# Mutations in a minibinder designed against NinB

The target is the bacterial protein NinB.

Target sequence: MSFDKKVFILRERRNLDYLLQVIAANWERQVQGGHPLAVTLAEETRNLEQNRLLWALLDEVSEQVDWYGQHLSREEWKDVFTAALKRQKVVPGIDGGFVVCGQRTSTMSKRVFSELVELIYAFGADPAHPVKFSEVVNFVHPEGRCA

Starting binder sequence: GEELEPLSPEARERISRAFAELGREYVPDPPQAALFGLVFQIAFPYARTRRERLEIVRDYAALIREMAARRGPTEGTRRSLRALEELEREVRRA

The predicted pose of the binder on its target:
């Protein structure tokens, strides 16, 4: 039984309560299935917080969107969205193919990172390919956050 | 920000087909060709302004012209450029 990676940002009591509900609802079943949950607790730095938000959004897109019969990984969706911001190009490959040139999120300005997050939200709000983003990501401020 | 019209289904199909053909010329795997078209289909409709849409069309046309200059023009590059020209006219009419 598969349990995909989830990220919870604990800023308020309701975030904690929700995390505890998810753990309580799933942990015993996962143990019985031979796939116990692993939990990581860490302080969120500004870069870690931003990266966790991005990857959480990309996980939700990857889990919920089937693009023309194709399942794309979160890394492939990252490459697509970063290329779509006009800062990445599709270029000829050395072997004669095309390469979709994604961008490393750690090299982006805070403004470009905020635009990427807004793009992903806009994509998921389109009824042609709706995405339910978890409550956890709604508490993170992608623009202007300093850490 | 101005309100933007959705891309017409016909324009979406024309550009998707043209970019898929271009991708097949360099990447014979159909999923890669679909990814090439997907980048444009995300960048263009979710642009915030009409000016941004025109810039995206022009940037992709410039990319395709650069590719044609490096590797020689093909039917895929010609069809893609025509599709982008038609799309630019639609954006200007809206």
């Amino acid at each position: 039984m598969s349990f995909d990676k989830k990220v919870f940002i604990l800023r308020e009591r309701r975030n904690l309560d929700y995390l505890l509900q998810v753990i309580a609802a799933n942990w015993e079943r996962q143990v019985q299935g031979g796939h116990p949950l692993a939990v990581t607790l860490a302080e969120e730095t500004r870069n870690l917080e931003q990266n966790r938000l991005l990857w959480a959004l990309l996980d939700e897109v990857s889990e919920q969107v089937d693009w023309y019969g194709q399942h794309l990984s979160r890394e492939e969706w990252k490459d697509v969205f970063t290329a779509a911001l006009k800062r990445q190009k599709v270029v000829p490959g050395i072997d004669g193919g095309f390469v979709v040139c994604g961008q490393r999120t750690s090299t982006m300005s805070k403004r470009v990172f905020s635009e990427l997050v807004e793009l992903i939200y806009a994509f998921g709000a389109d009824p042609a390919h709706p995405v339910k983003f978890s409550e956890v990501v709604n508490f993170v401020h992608p623009e202007g956050r300093c850490a | 920000g101005e309100e933007l019209e959705p891309l017409s289904p016909e324009a979406r199909e024309r550009i998707s087909r043209a970019f898929a053909e271009l991708g097949r010329e360099y990447v014979p795997d159909p999923p890669q060709a679909a990814l090439f078209g997907l980048v444009f289909q995300i960048a263009f409709p979710y642009a915030r302004t009409r000016r941004e849409r025109l810039e995206i069309v022009r940037d992709y046309a410039a990319l395709i012209r650069e590719m044609a200059a490096r590797r020689g023009p093909t039917e895929g590059t010609r069809r893609s450029l025509r599709a982008l020209e038609e799309l630019e006219r639609e954006v200007r009419r809206a």

All structures and binding effects here are model predictions, and experiments might show something different.

## 1. Positions 39, 55 and 59

Mutating V to P at position 39, E to L at position 55 and D to M at position 59 weakens predicted binding. In the parent sequence, V39 rests against the target's V80, A83 and A84, while E55 and D59 lack stable contacts. The variant cannot be placed reliably. Proline may distort helix 2, although its effect is not isolated.

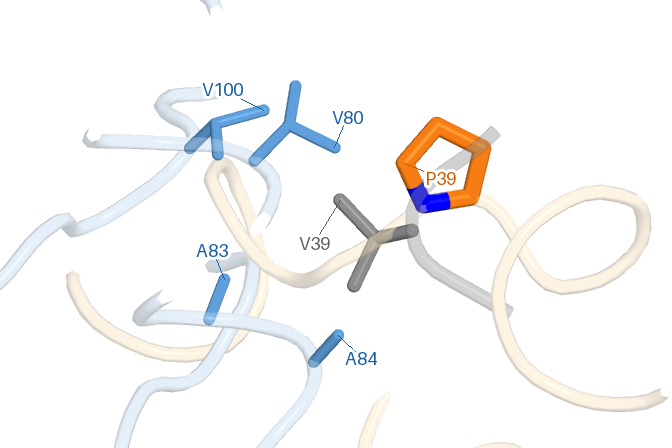
V to P at position 39, overlaid on the parent pose near V80, A83 and A84, with the old side chain gray, the new one orange and target residues blue. Throughout, dashed lines are the polar contacts of just the one model drawn; only those that persist from model to model count as bonds in the text.

## 2. Position 55

With E to R at position 55, the variant scores level with the parent sequence. E55, in helix 3, has no consistent partner on NinB, and the variant's pose is too uncertain to assign R55 one.

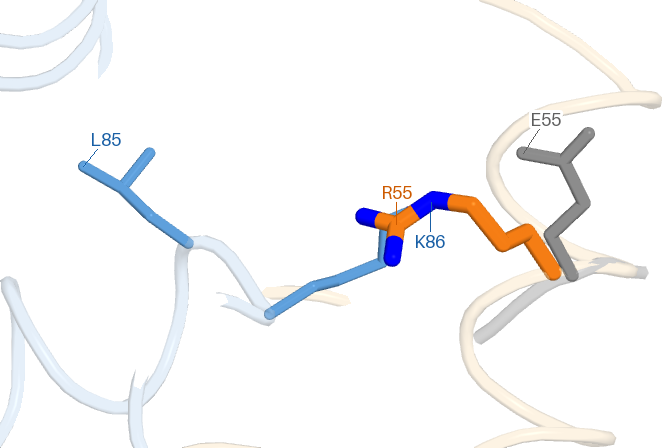
E to R at position 55, overlaid on the parent pose near the target's L85 and K86.

## 3. Position 36

Changing F to P at position 36 leaves predicted binding about the same. Proline keeps phenylalanine's contacts with the target's V90 and F98, suggesting that an aromatic ring is dispensable here. Elsewhere, the binder's E52 gains a salt bridge to the target's R87. The mutation is not retained.

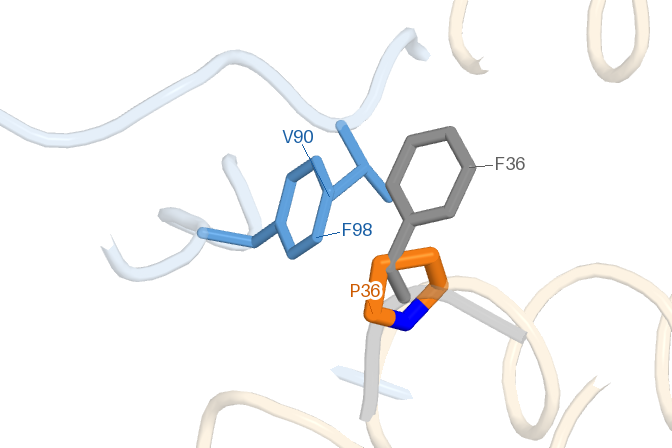
F to P at position 36, with the target's V90 and F98.

## 4. Position 22

A variant with L to S at position 22 scores below the parent sequence. L22, in helix 1, lies against the target's F98. Small, polar serine probably covers that ring poorly, though no dependable pose confirms this.

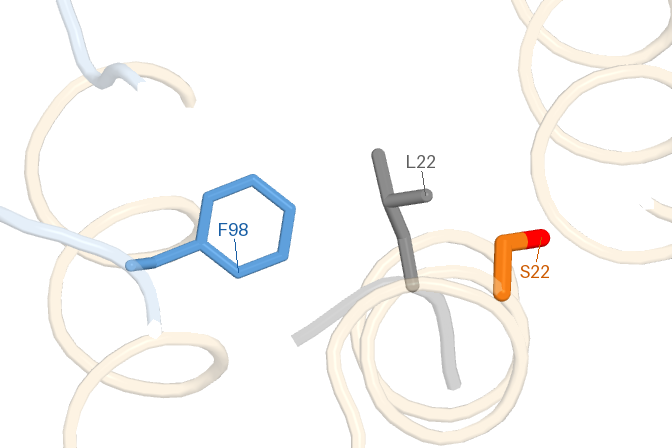
L to S at position 22, overlaid on the parent pose beside the target's F98.

## 5. Position 42

Replacing I with T at position 42 gives weaker predicted binding. I42 reaches from helix 2 into a hydrophobic patch formed by the target's F81, A84, L119 and F123. The variant's placement is uncertain, but threonine would likely underfill this patch and bury a hydroxyl group.

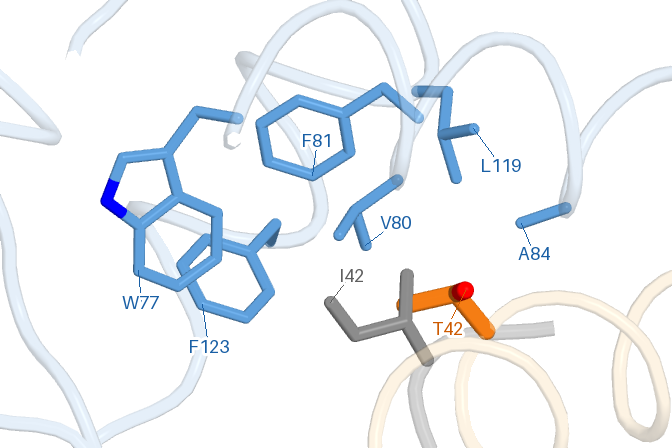
I to T at position 42, among the target's F81, A84, L119 and F123.

## 6. Position 70

The mutation R to V at position 70 makes little difference to predicted binding. R70, in helix 3, only grazes the target's P92, so little seems lost when valine makes no lasting contact. The binder's S16 gains a hydrogen bond to the target's Y68, but the parent sequence stands.

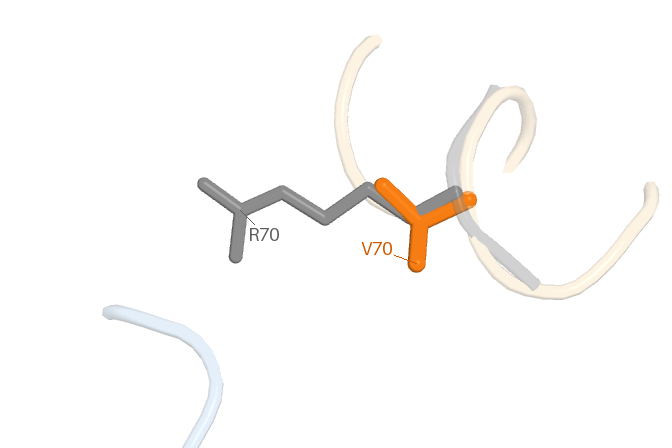
R to V at position 70, with the old binder overlaid on the new pose and no target residue close enough to draw.

## 7. Positions 22, 32 and 41

Together, L to P at position 22, Q to I at position 32 and Q to N at position 41 score below the parent sequence. The glutamines make only glancing contacts, Q32 with the target's F98 to V100 and Q41 with its W67 and Y68. No reliable pose emerges. Losing L22's contact with F98 may matter, as with serine, and proline could also disrupt helix 1.

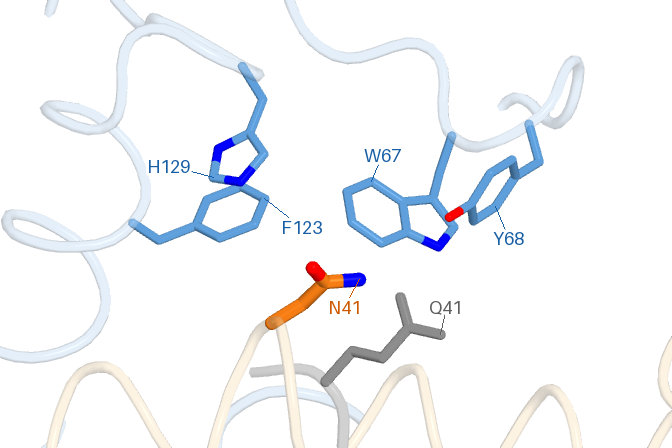
Q to N at position 41, overlaid on the parent pose near the target's W67, Y68, F123 and H129.

## 8. Positions 32 and 43

Predicted binding with Q to S at position 32 and A to P at position 43 is weaker. Q32 is peripheral, whereas A43 sits against the target's A84. Proline could bend helix 2 beside I42, but the pose is uncertain and either mutation may be responsible.

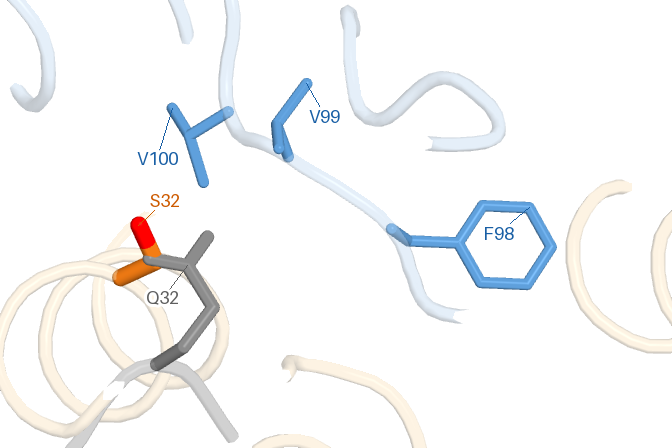
Q to S at position 32, with the target's F98, V99 and V100.

## 9. Positions 48 and 59

Combining R to N at position 48 with D to N at position 59 scores much like the parent sequence. The loop residue R48 only brushes the target's E115, and D59 has no regular partner. Little contact seems at stake, although the variant's own pose is unresolved.

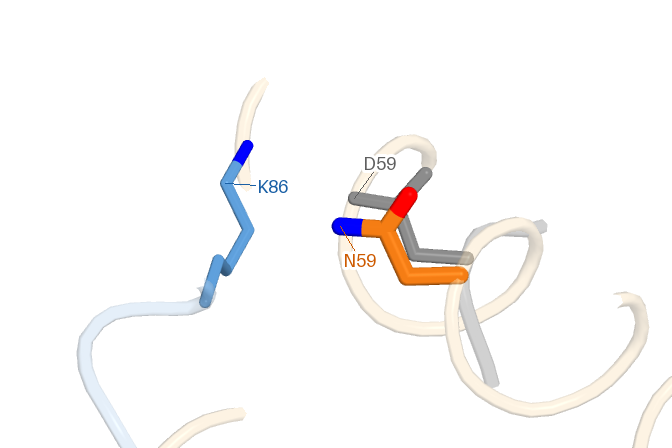
D to N at position 59, overlaid on the parent pose near the target's K86.

## 10. Positions 23, 31 and 55

With G to T at position 23, P to G at position 31 and E to D at position 55, predicted binding is essentially unchanged. Position 23 loses a faint contact with the target's F98, position 31 stays unengaged, and D55 just reaches the target's R87. The binder's R70 settles against P92. These marginal changes are not kept.

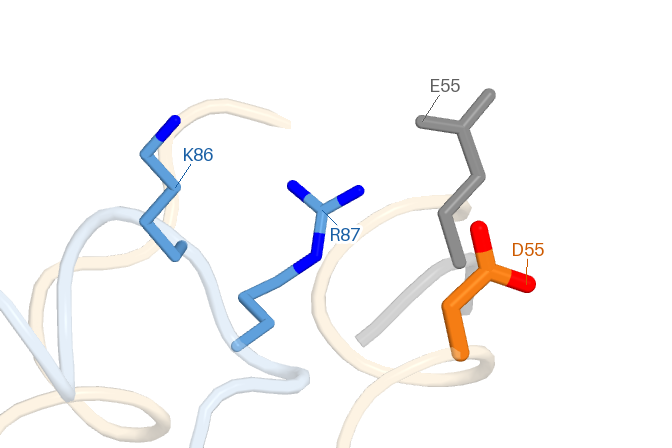
E to D at position 55, with the target's K86 and R87.

## 11. Position 32

Substituting Q with N at position 32 neither strengthens nor weakens predicted binding appreciably. Where glutamine skims the target's strand, asparagine hydrogen-bonds to the F98 backbone and lies against F98 and V99. The new bond may merely replace one to water, and Q32 stays.

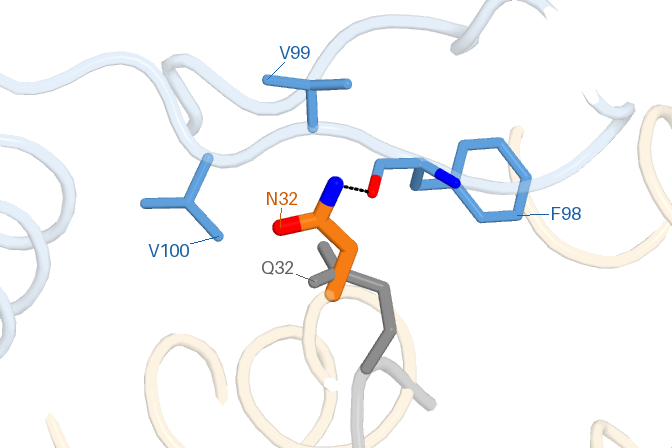
Q to N at position 32, with the target's F98, V99 and V100.

## 12. Positions 35 and 63

The variant carrying L to M at position 35 and L to I at position 63 scores above the parent sequence and replaces it. L35 contacts the target's L72, while the longer, flexible methionine also reaches E76, V80 and V100. I63 keeps leucine's contact with V90. The binder's S16 and A34 also engage the target's Y68 and Q70, respectively. Broader packing by methionine is a plausible cause, though neither mutation is tested alone.

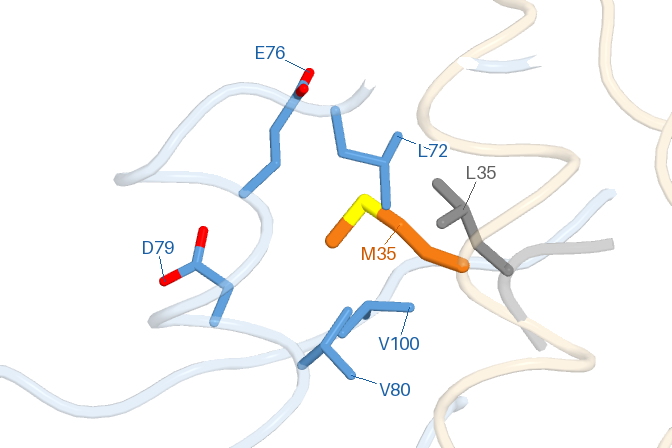
L to M at position 35, with the target's L72, E76, V80 and V100.

## 13. Positions 20, 38 and 52

Introducing A to L at position 20, L to I at position 38 and E to N at position 52 strengthens predicted binding, and all three are carried forward. Unlike alanine, L20 reaches the target's Y68. I38 keeps leucine's contacts with W67, W77 and V80 and adds L72, while N52 lightly touches R87, where glutamate had no steady partner.

The binder's R12, E13 and P31 gain contacts with the target's A128, Y68 and L72, respectively, while S16 loses its hydrogen bond and M35 leaves L72. Better coverage of the target's loop from W67 to L72 may explain the gain.

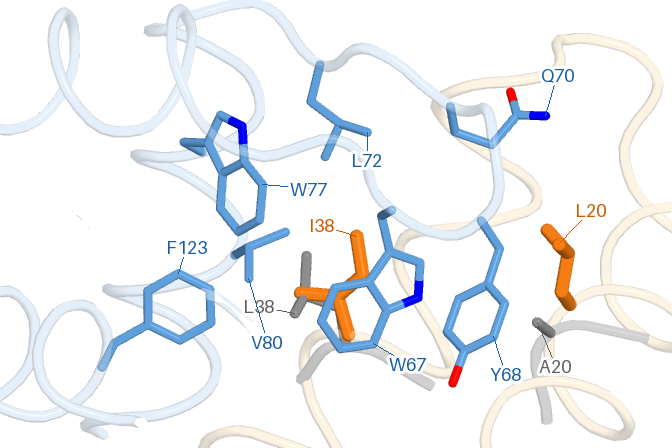
L to I at position 38 and A to L at position 20, with the target's W67, Y68, L72, W77 and V80.

## 14. Position 55

On the current parent sequence, E to R at position 55 makes predicted binding far stronger and is retained. Unlike the unengaged glutamate, R55 lies against the target's R87. The binder's V39, A43 and I56 all gain contact with the target's K89, while M67 leaves F98.

Arginines can stack, but R55 also brings positive charge near R87 and K89, so the contacts only partly explain the gain. The same mutation is neutral in variant 2, suggesting that its benefit depends on the mutations adopted since.

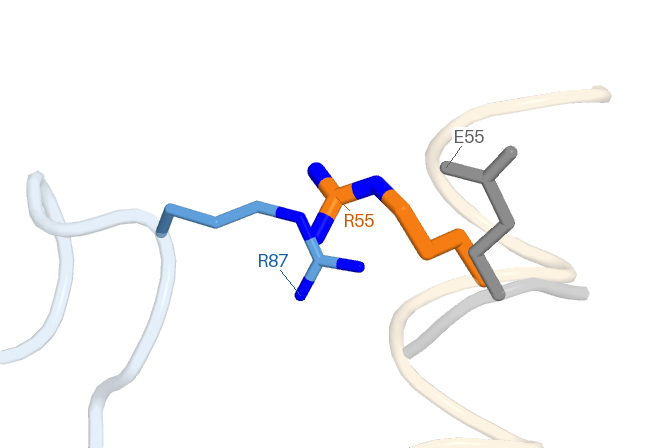
E to R at position 55, with the target's R87.

## 15. Positions 12, 32 and 71

A variant with R to F at position 12, Q to M at position 32 and R to H at position 71 scores far below the parent sequence. F12 contacts the target's W67, giving up arginine's salt bridge to D126 and its contact with A128. H71 still meets G96 but loses the hydrogen bond to the D95 backbone, and M32 remains peripheral.

The binder's Y26, P31 and V39 lose contact with the target's G97, E76 and K89, respectively, although M67 regains F98. Removing two polar anchors is a likely cause, but their effects cannot be separated.

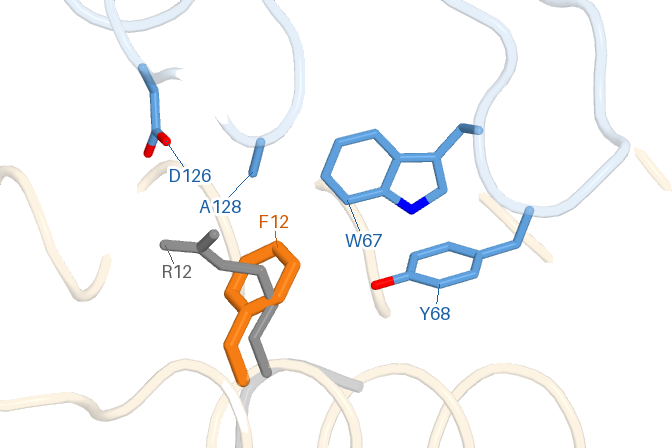
R to F at position 12, with the target's W67, Y68, D126 and A128.

## What the predictions favor against NinB

Variant 14 is the best design, scoring far above the starting sequence with a confidently modelled interface.

Final binder sequence: GEELEPLSPEARERISRAFLELGREYVPDPPQAAMFGIVFQIAFPYARTRRNRLRIVRDYAAIIREMAARRGPTEGTRRSLRALEELEREVRRA

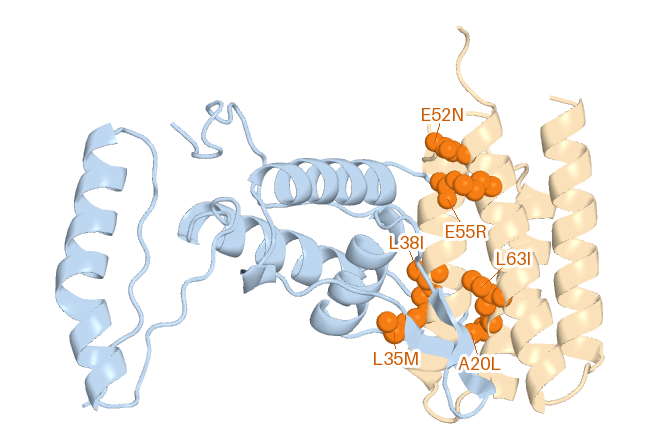
The final complex, with the target pale blue, the binder pale orange and side chains that differ from the start as orange spheres.

The predictions favor a hydrophobic helix 2 at the center of the interface. The binder's I42 fits among the target's F81, A84, L119 and F123, I38 against W67, L72 and W77, and M35 and V39 against V80 and V100. Small A43 sits beside A84, while F36 and I63 cover V90.

Around this core, they favor long polar side chains on the binder: R12 paired with the target's D126, E13 hydrogen-bonded to Y68, and R70 and R71 bonded to the backbone of G93 and D95. The target's R87 forms a salt bridge with the binder's D59 and contacts R55, which helps only in the later background.

They disfavor small polar residues at binder positions 22 and 42. Less certainly, because the mutations come in groups, they also disfavor proline at 22, 39 or 43 and the loss of the arginines at 12 and 71.